The target is an SSCRP protein from Sordariomycetidae.

Target sequence: MQTFSLIALASLLASFAAASPAPSPAPDADVPRIVKRGEGVHLVNCGSSYSAVVYCENDGNCNFFPGAGNQCIPGNGGLFAWEGGSKSCKFPGTGTTFTWNIVGNAQSQANFANVGSGNNGFHGFQIFKDDKHVMYTDGNGNQCRSIYYCLP

Starting minibinder sequence: MSLMERAERVPSPEYRRAFLEFLEEYREEIEEAARLILEQLGGEPEPGTPEYREFEERLERFIRRYFAAWLFFNGLTHLNKYAEELFDQ

This is the structural model for those sequences.
């Protein structure tokens, strides 16, 4: 496993901050977009038991069993076929509907390939094949693995 | 070897420039992700502990995912072939 030192991270990030005194050309100065670029949605399979759409305000904070408002169980429960046409899940707490369309052959593509798109009624998302790492263990001991990740 | 040192060894100047541009553009998001991961781990772990390794794994996974997406948004997906040389060392 490759390591990334906290000291090296801090140096890298501080260096970028110190090196941006030039207020020149923010091409996005004329694009007043308030987009939360750390936001993520994961399409997860939990053991052989069920699938879930998981919302994370920041993708770095997405490695715990989500509360009910950040989880949506698609279909009738059980494992869900993510691929092949437009599909959706309505989050029970917020009423927000996440809709996605993932190509039928997505699982035969390389990890991290773009395999589809989605939206939550507010933002568009691009969808990428994930590496099936365990994100969290649910309350019943099911390991929940990330099958796809969706970024705005 | 640090992620930056590994990046310097990738044999594509275009990939190396893209990665540096991504890091600069997504600096705030990467810092926030790191802060949130450290918060979940109960603070900054000591090097050599399992918690420190978990921090590194989570942060590199975040970076790898976002860089792949950044390459897509910038029309540079042909560069994804170099990702293993950076992330899977």
């Amino acid at each position: 496993m490759q390591t990334f030192s906290l000291i090296a991270l801090a140096s890298l990030l501080a260096s970028f901050a110190a090196a941006s005194p030039a207020p020149s050309p923010a091409p996005d100065a004329d694009v007043p977009r308030i987009v939360k670029r750390g936001e993520g949605v994961h399409l997860v399979n939990c053991g052989s038991s069920y699938s879930a759409v998981v919302y994370c305000e920041n993708d770095g904070n997405c490695n715990f069993f989500p509360g009910a408002g950040n989880q949506c169980i698609p279909g009738n429960g059980g494992l869900f076929a993510w691929e092949g046409g437009s599909k959706s899940c309505k989050f029970p707490g917020t009423g927000t509907t996440f809709t996605w369309n993932i190509v039928g052959n997505a699982q035969s593509q390389a990890n991290f390939a773009n395999v589809g798109s989605g939206n939550n009624g507010f933002h568009g998302f691009q969808i990428f094949k994930d590496d099936k790492h365990v994100m969290y263990t649910d309350g019943n001991g099911n390991q929940c693995r990330s099958i796809y990740y969706c970024l705005p | 070897m640090s992620l930056m040192e590994r990046a310097e060894r990738v044999p594509s100047p275009e990939y190396r420039r893209a990665f540096l541009e991504f890091l600069e553009e997504y600096r705030e998001e990467i810092e926030e992700a790191a802060r949130l991961i450290l918060e979940q781990l109960g603070g900054e772990p000591e090097p050599g502990t399992p918690e420190y390794r978990e921090f590194e794994e989570r942060l590199e996974r975040f970076i790898r995912r976002y860089f792949a997406a950044w390459l897509f948004f910038n029309g540079l997906t042909h560069l994804n072939k170099y990702a293993e040389e950076l992330f899977d060392q």

Every structure and outcome here reflects how a prediction model sees the interface, and none comes from an experiment.

## Mutant 1

The binder takes Gln40Arg, Phe55Tyr and Ala68Arg. Its Gln40 hydrogen-bonds to target Asn61, Phe55 rests against target Leu6 and Leu9, and Ala68 grazes target Phe112, Phe128 and Tyr149.

Predicted affinity decreases sharply, so the starting design remains the incumbent. The model cannot place the mutant reliably. Either long, charged arginine could be hard to accommodate, but the three effects cannot be separated.

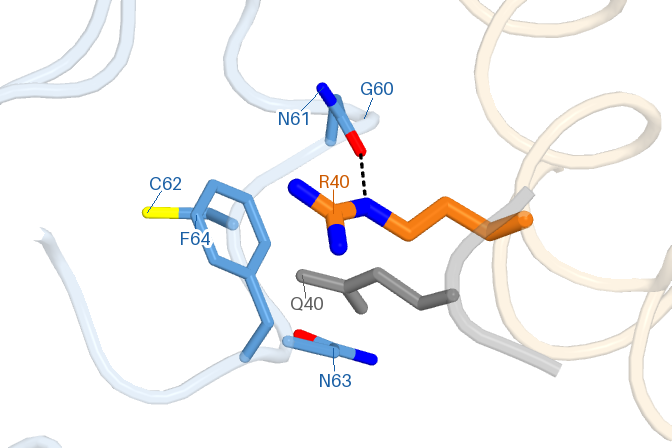
Gln40Arg, with the old side chain in gray, the new one in orange and target Gly60 through Phe64 in blue. The close-ups each come from a single predicted structure, whose polar contacts are dashed; the text goes by what most predictions agree on, which may be fewer bonds.

## Mutant 2

Next come Ala33Gln, Gln40Tyr and Gln89Lys. Ala33 brushes target Asn58 and Gly60, Gln40 bonds to target Asn61, and the terminal Gln89 has no lasting contact.

This mutant ranks lower and is dropped. Its binding mode is uncertain, so crowding at 33 and a lost hydrogen bond at 40 are only possibilities.

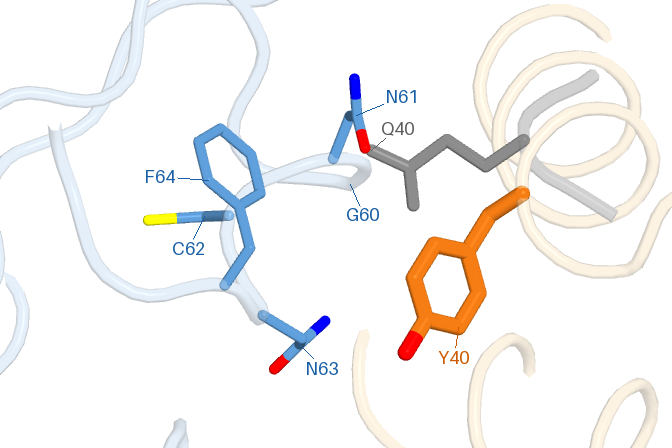
Gln40Tyr beside target Asn61 and its loop neighbours.

## Mutant 3

Leu3Glu, Glu32Arg and Ala34Gly alter peripheral positions. Leu3 has no regular target partner, while Glu32 just reaches target Asn58 and Ala34 target Leu9.

The mutant is much less likely to bind, by the model, and the incumbent stays. No dependable complex emerges, and such faint contacts hardly explain the loss. Glycine may loosen the binder's second helix.

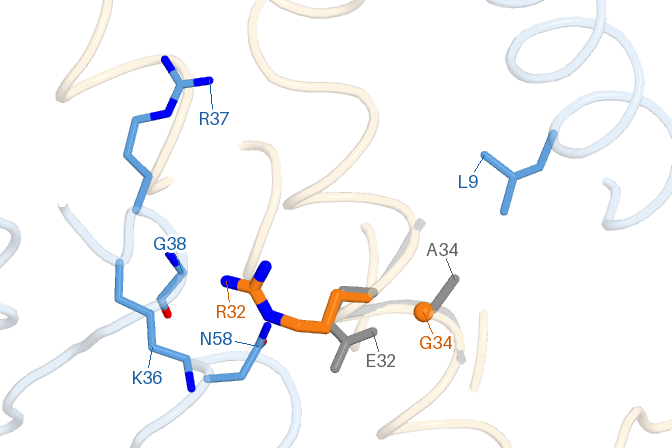
Glu32Arg and Ala34Gly, overlaid on the incumbent's pose, near target Leu9, Arg37 and Asn58.

## Mutant 4

Here Glu8Pro joins Gln40Ser and Glu44Ala. Glu8 is off the interface in the first helix, Gln40 bonds to target Asn61, and Glu44 lies in a loop against target Leu6.

The modelled interaction gets weaker, and nothing is kept. The placement is again unresolved. Serine may be too short to reach Asn61, and proline may disturb the helix.

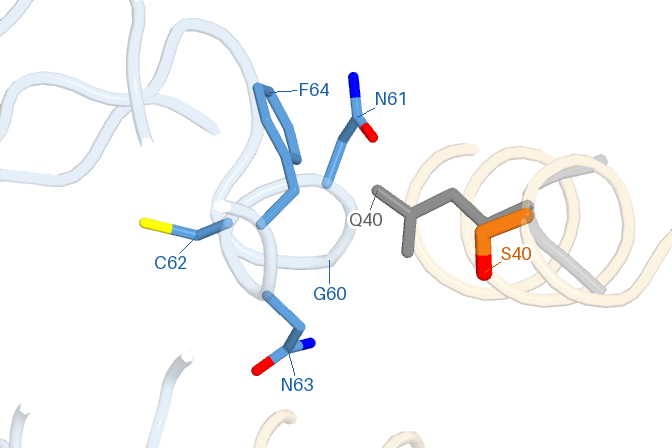
Gln40Ser, overlaid on the incumbent's pose, beside target Gly60 through Phe64.

## Mutant 5

This mutant combines Ala7Leu, Phe72Tyr and Phe73Lys. Ala7 has no steady contact. On the third helix, Phe72 covers target Asn114, Gln126 and Phe128, and Phe73 leans on target Gln126.

Predicted affinity increases greatly, making this the incumbent. The binder shifts, Tyr72 keeps the same neighbours, and Lys73 hydrogen-bonds to the backbone of target Pro152. That residue ends the modelled chain, where a flexible amine should find oxygen partners that phenylalanine cannot use. Leu7 remains off the interface. Lysine is thus a plausible contributor, though it is not tested alone.

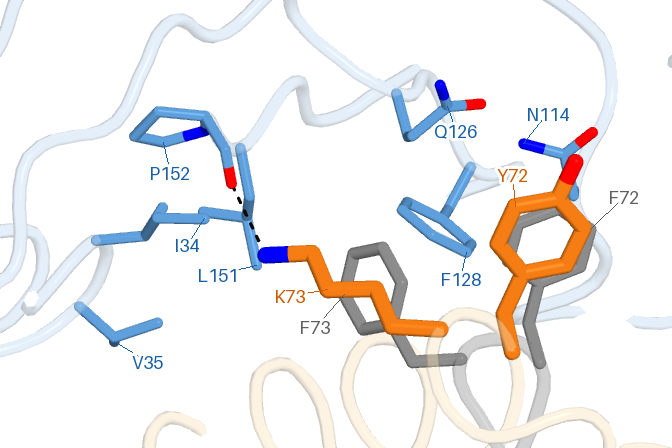
Phe72Tyr and Phe73Lys with target Asn114, Gln126, Phe128 and Pro152.

## Mutant 6

Leu36Val shortens a second-helix side chain that sits against target Asn58 and Asn61.

The mutant is predicted to bind worse, so leucine stays. In a shifted pose, valine touches Asn61 but loses Asn58, suggesting that reach matters along this loop.

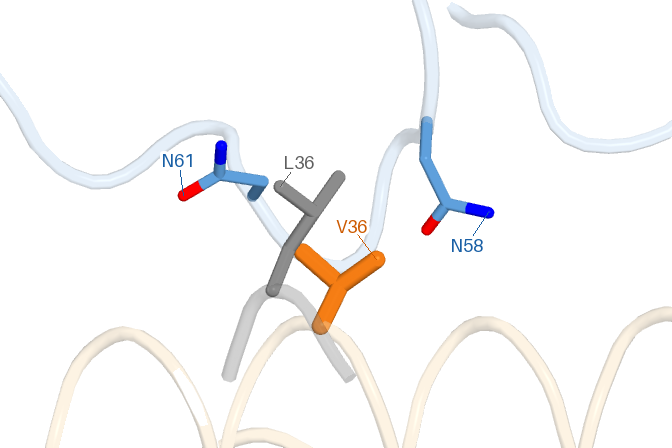
Leu36Val beside target Asn58 and Asn61.

## Mutant 7

Leu36Ile comes with Glu44Ala and Tyr72Phe. Leu36 spans target Asn58 and Asn61, Glu44 now grazes target Phe4, and Tyr72 covers target Asn114, Gln126 and Phe128.

The ranking is essentially unchanged, and the incumbent stands. Although the pose moves, Ile36 and Phe72 preserve those contacts, while Ala44 brushes target Leu6. Isoleucine apparently supplies the bulk valine lacks, and the tyrosine hydroxyl seems dispensable in this setting.

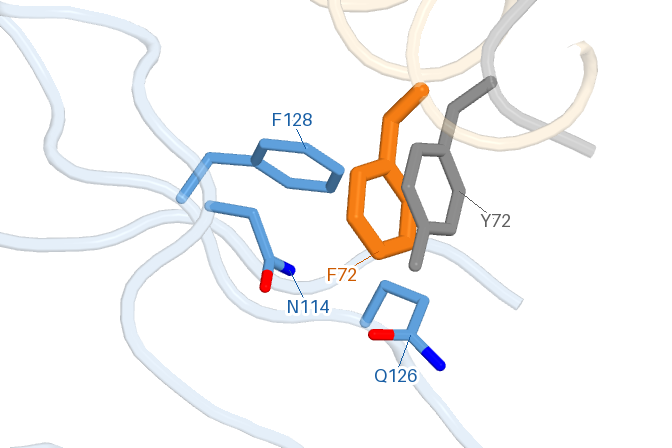
Tyr72Phe against target Asn114, Gln126 and Phe128.

## Mutant 8

The mutations are Glu44Phe, Arg65Phe and Tyr66Met. Glu44 lightly touches target Phe4. Arg65 forms salt bridges with target Asp59 and Asp130 and lies against His42 and Tyr149, its backbone bonding to the latter. Tyr66 hydrogen-bonds to the target backbone at Gly38 and Glu39 and contacts Asp59 and Leu151.

The mutant ranks far lower and is discarded. The model finds no convincing arrangement. Removing a positive charge beside the target's aspartates is a likely cause, perhaps compounded by losing the tyrosine's hydrogen bonds.

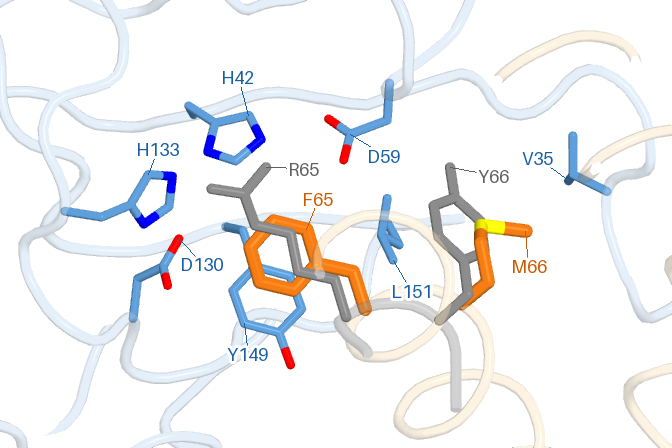
Arg65Phe and Tyr66Met among target His42, Asp59, Asp130, Tyr149 and Leu151.

## Mutant 9

Ala68Met alone enlarges a residue that only skims target Phe112, Phe128 and Tyr149.

The modelled interaction gets stronger, and Met68 enters the incumbent. It settles against Phe112, probably because a flexible, nonpolar side chain fits that aromatic surface. As the binder shifts, its Phe62 reaches target Gly38 and Tyr72 hydrogen-bonds to target Asn114. In exchange, Arg65 loses its bridge to target Asp59 and its backbone bond to Tyr149, and Tyr66 leaves Asp59.

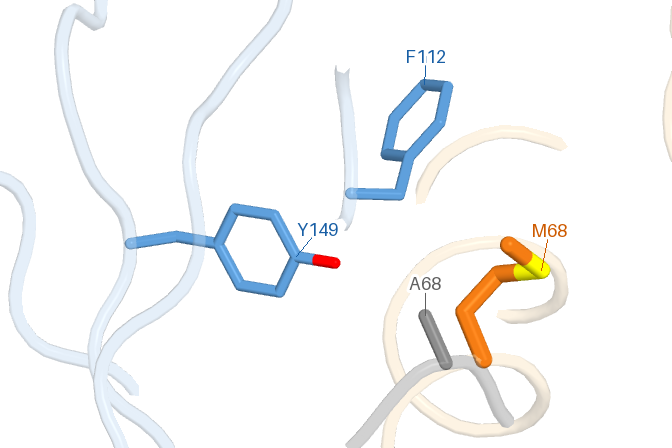
Ala68Met beside target Phe112 and Tyr149.

## Mutant 10

Ala33Asn accompanies Tyr72Leu and Lys73Met. Ala33 skims target Asn58 and Gly60, Tyr72 bonds to target Asn114, and Lys73 bonds to the backbone of target Pro152.

Predicted affinity decreases steeply, and the incumbent holds. In the altered pose, Asn33 gains a bond to the backbone of Gly60. However, Leu72 keeps its neighbours without the hydrogen bond, Met73 disengages, and Arg65 loses a salt bridge to target Asp131. The polar losses seem to outweigh the gain, consistent with a role for Lys73.

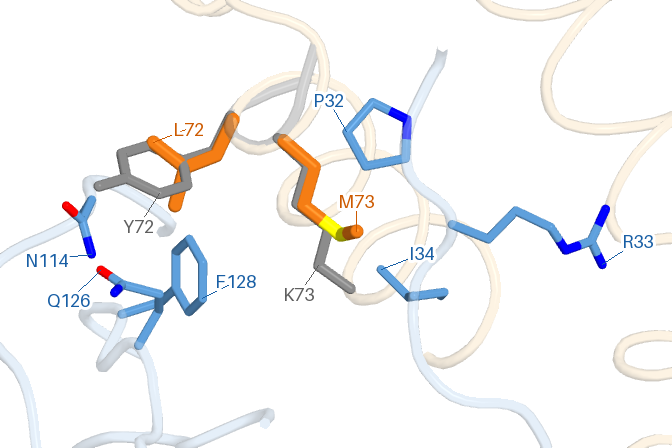
Tyr72Leu and Lys73Met, with the old binder overlaid on the new pose, near target Asn114, Gln126 and Phe128.

## Mutant 11

This set is Met4Leu, Pro45Ala and Phe62Tyr. Met4 touches target Phe16, Pro45 sits in a loop without a stable contact, and Phe62 lies over target Gly38, Asp59 and Gly60.

Binding is predicted to be much worse, so none is retained. Leu4 meets target Ser15 and Phe16, Ala45 meets target Phe4, Glu25 bridges to target Arg37, and Tyr66 regains Asp59. Yet the shifted binder loses the contact between position 62 and Gly38, and Tyr72's bond to target Asn114. The added hydroxyl may fit poorly, or the loop may need proline's rigidity.

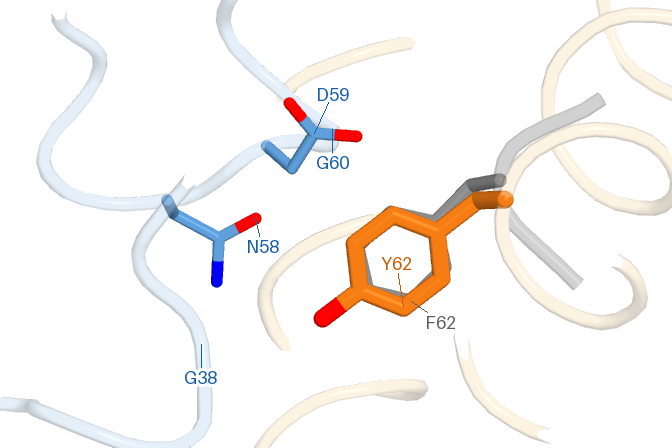
Phe62Tyr with target Gly38, Asn58, Asp59 and Gly60.

## Mutant 12

Tyr66His replaces a ring that bonds to the backbone of target Gly38 and Glu39 and rests on Gly38 and Leu151.

The mutant ranks lower, and tyrosine stays. Histidine touches target Asp59 and Leu151 without hydrogen bonding, while the shifted pose lets Glu25 pair with target Arg37. The backbone bonds appear to be lost without adequate replacement.

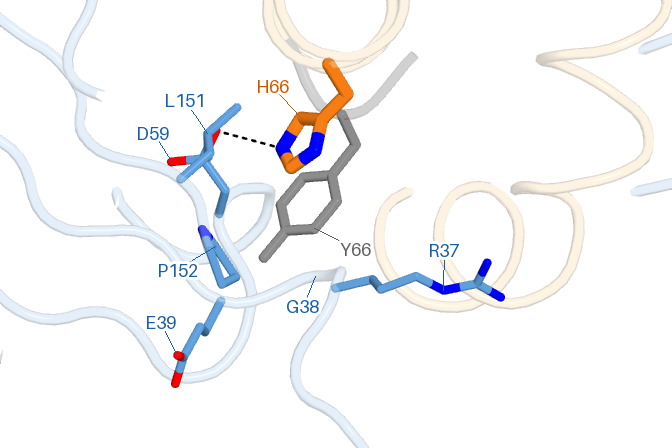
Tyr66His near target Gly38, Glu39, Asp59 and Leu151.

## Mutant 13

Pro13Ala changes a residue early in the second helix, with no persistent target contact.

Predicted affinity holds about level, and the incumbent is retained. Alanine makes no contact either, which probably explains the indifference.

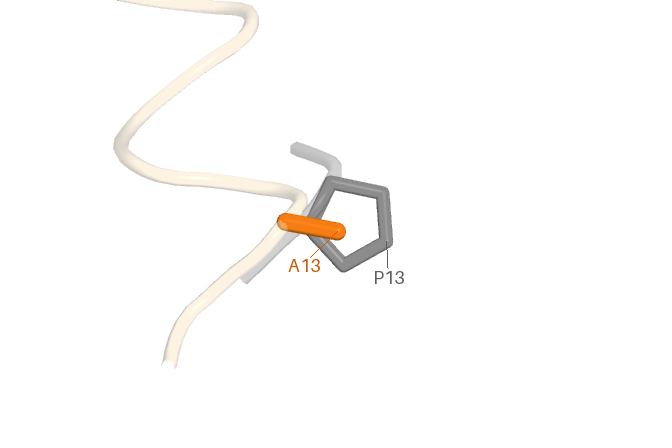
Pro13Ala, with no target residue near enough to draw.

## Mutant 14

Tyr66His returns with Tyr15Phe and Glu57Ala. Neither Tyr15 nor Glu57 steadily touches the target, while Tyr66 bonds to the backbone of target Gly38 and Glu39.

This combination is predicted to bind better and becomes the incumbent. His66 now hydrogen-bonds to target Asp59 while touching Gly38 and Leu151. The binder repositions, with Ser2 engaging target Phe4 and Ser5 and Glu25 bridging to target Arg37. Meanwhile Phe62 leaves Gly38, and Arg65 gives up its bridges to target Asp130 and Asp131.

Since histidine alone ranks lower, one or both companions must matter, although neither contacts the target. They may adjust the binder's helices or charge so that histidine sits differently.

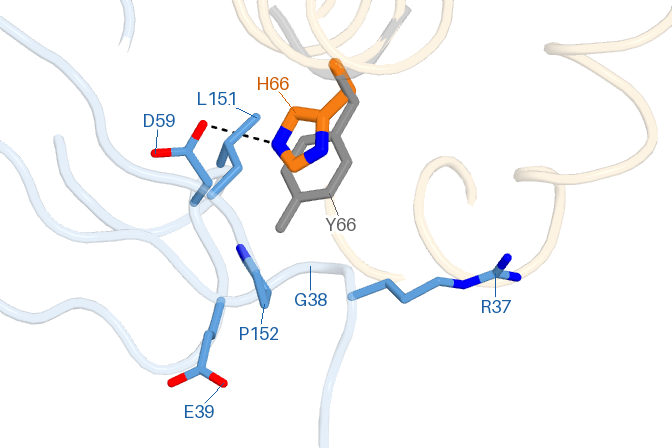
Tyr66His with target Arg37, Gly38, Asp59 and Leu151.

## Mutant 15

Ser2Asn is combined with Arg27Ile and Glu44Met. Ser2 bonds to the backbone of target Phe4 and Ser5, while the other two now have no regular partner.

The modelled interaction is about as strong as before, so the incumbent stays. Asn2 touches Ser5 without those bonds, Ile27 grazes target Leu9, and Met44 remains free. The serine's bonds therefore seem to contribute little.

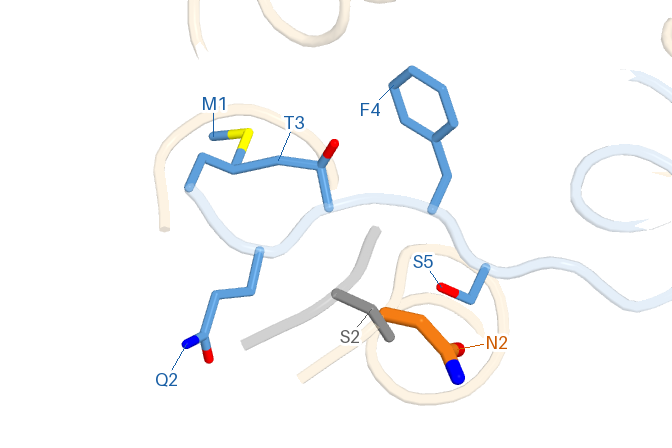
Ser2Asn beside target Met1 through Ser5.

## Mutant 16

The binder takes Ala33Phe, His66Arg and Ala69Pro. Ala33 brushes target Asn58 and Gly60, His66 bonds to target Asp59, and Ala69 sits against target Phe128.

By the model, binding becomes far less likely, and the mutant is dropped. No trustworthy pose results. Proline could distort the main binding helix, and either larger side chain might crowd the target's loops.

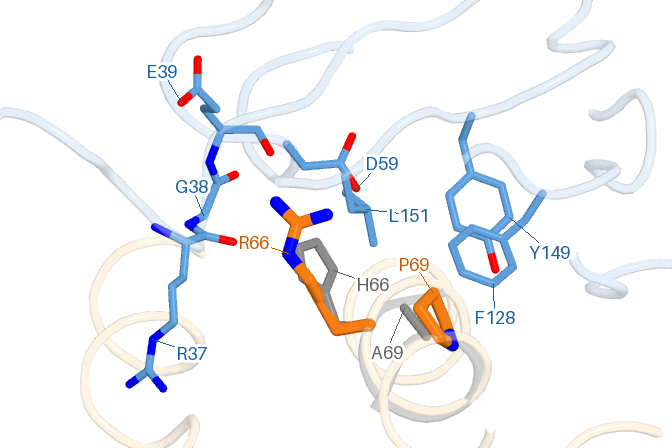
His66Arg and Ala69Pro, overlaid on the incumbent's pose, near target Asp59, Phe128 and Leu151.

## Mutant 17

Met1Gln, Glu8Ala and Leu86Phe all replace residues lacking steady target contacts.

Predicted affinity decreases, leaving the incumbent in place. Gln1 grazes target Thr3, while Ala8 and Phe86 stay clear. With the pose shifted, Leu3 meets target Phe4 and Glu24 target Phe16, and Ser2 loses its Phe4 bond and Ser5 packing. These peripheral exchanges do not clearly explain the result.

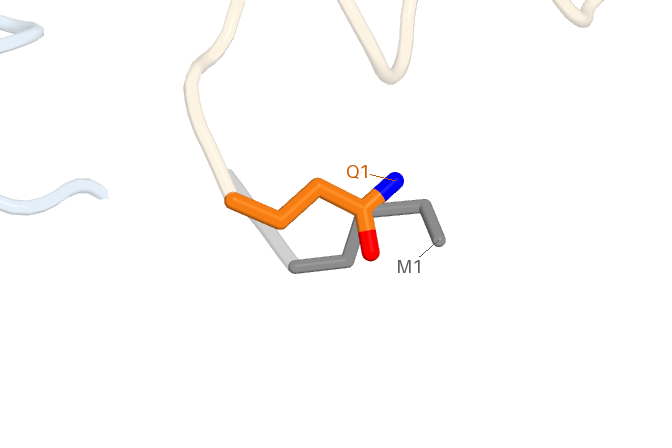
Met1Gln, with the old binder overlaid on the new pose and no target residue near enough to draw.

## What the predictions favor

The best design is mutant 14, which ranks far above the start and carries Ala7Leu, Tyr15Phe, Glu57Ala, Tyr66His, Ala68Met, Phe72Tyr and Phe73Lys. Its interface is modelled with confidence.

Final sequence: MSLMERLERVPSPEFRRAFLEFLEEYREEIEEAARLILEQLGGEPEPGTPEYREFEARLERFIRRHFMAWLYKNGLTHLNKYAEELFDQ

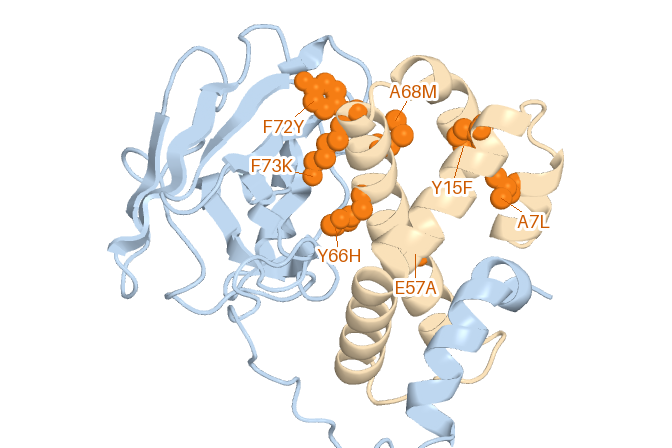
The final complex, with the target in pale blue, the binder in pale orange and side chains that differ from the start as orange spheres.

The predictions favor a third helix that pairs nonpolar packing with well-placed polar groups. Methionine at 68 meets target Phe112 and is the only gain isolated to one mutation. Small Ala69 and an aromatic ring at 72 cover target Phe128, while lysine at 73 reaches the backbone of target Pro152. Around target Asp59, the favored binder residues are phenylalanine at 62, arginine at 65 and a hydrogen-bonding ring at 66, where histidine outranks tyrosine only with its companion mutations.

The second helix supports this with Glu25 and Glu29 against target Arg37, leucine or isoleucine at 36 across target Asn58 and Asn61, and glutamine at 40 bonding to Asn61. Position 13 tolerates alanine, and the hydrogen bonds at position 2 appear optional.

The predictions disfavor shortening position 36 to valine. On the less direct evidence of combined mutations, they also argue against replacing Gln40, adding a hydroxyl at 62, removing the positive charge at 65 or 73, and putting glycine or proline within the helices.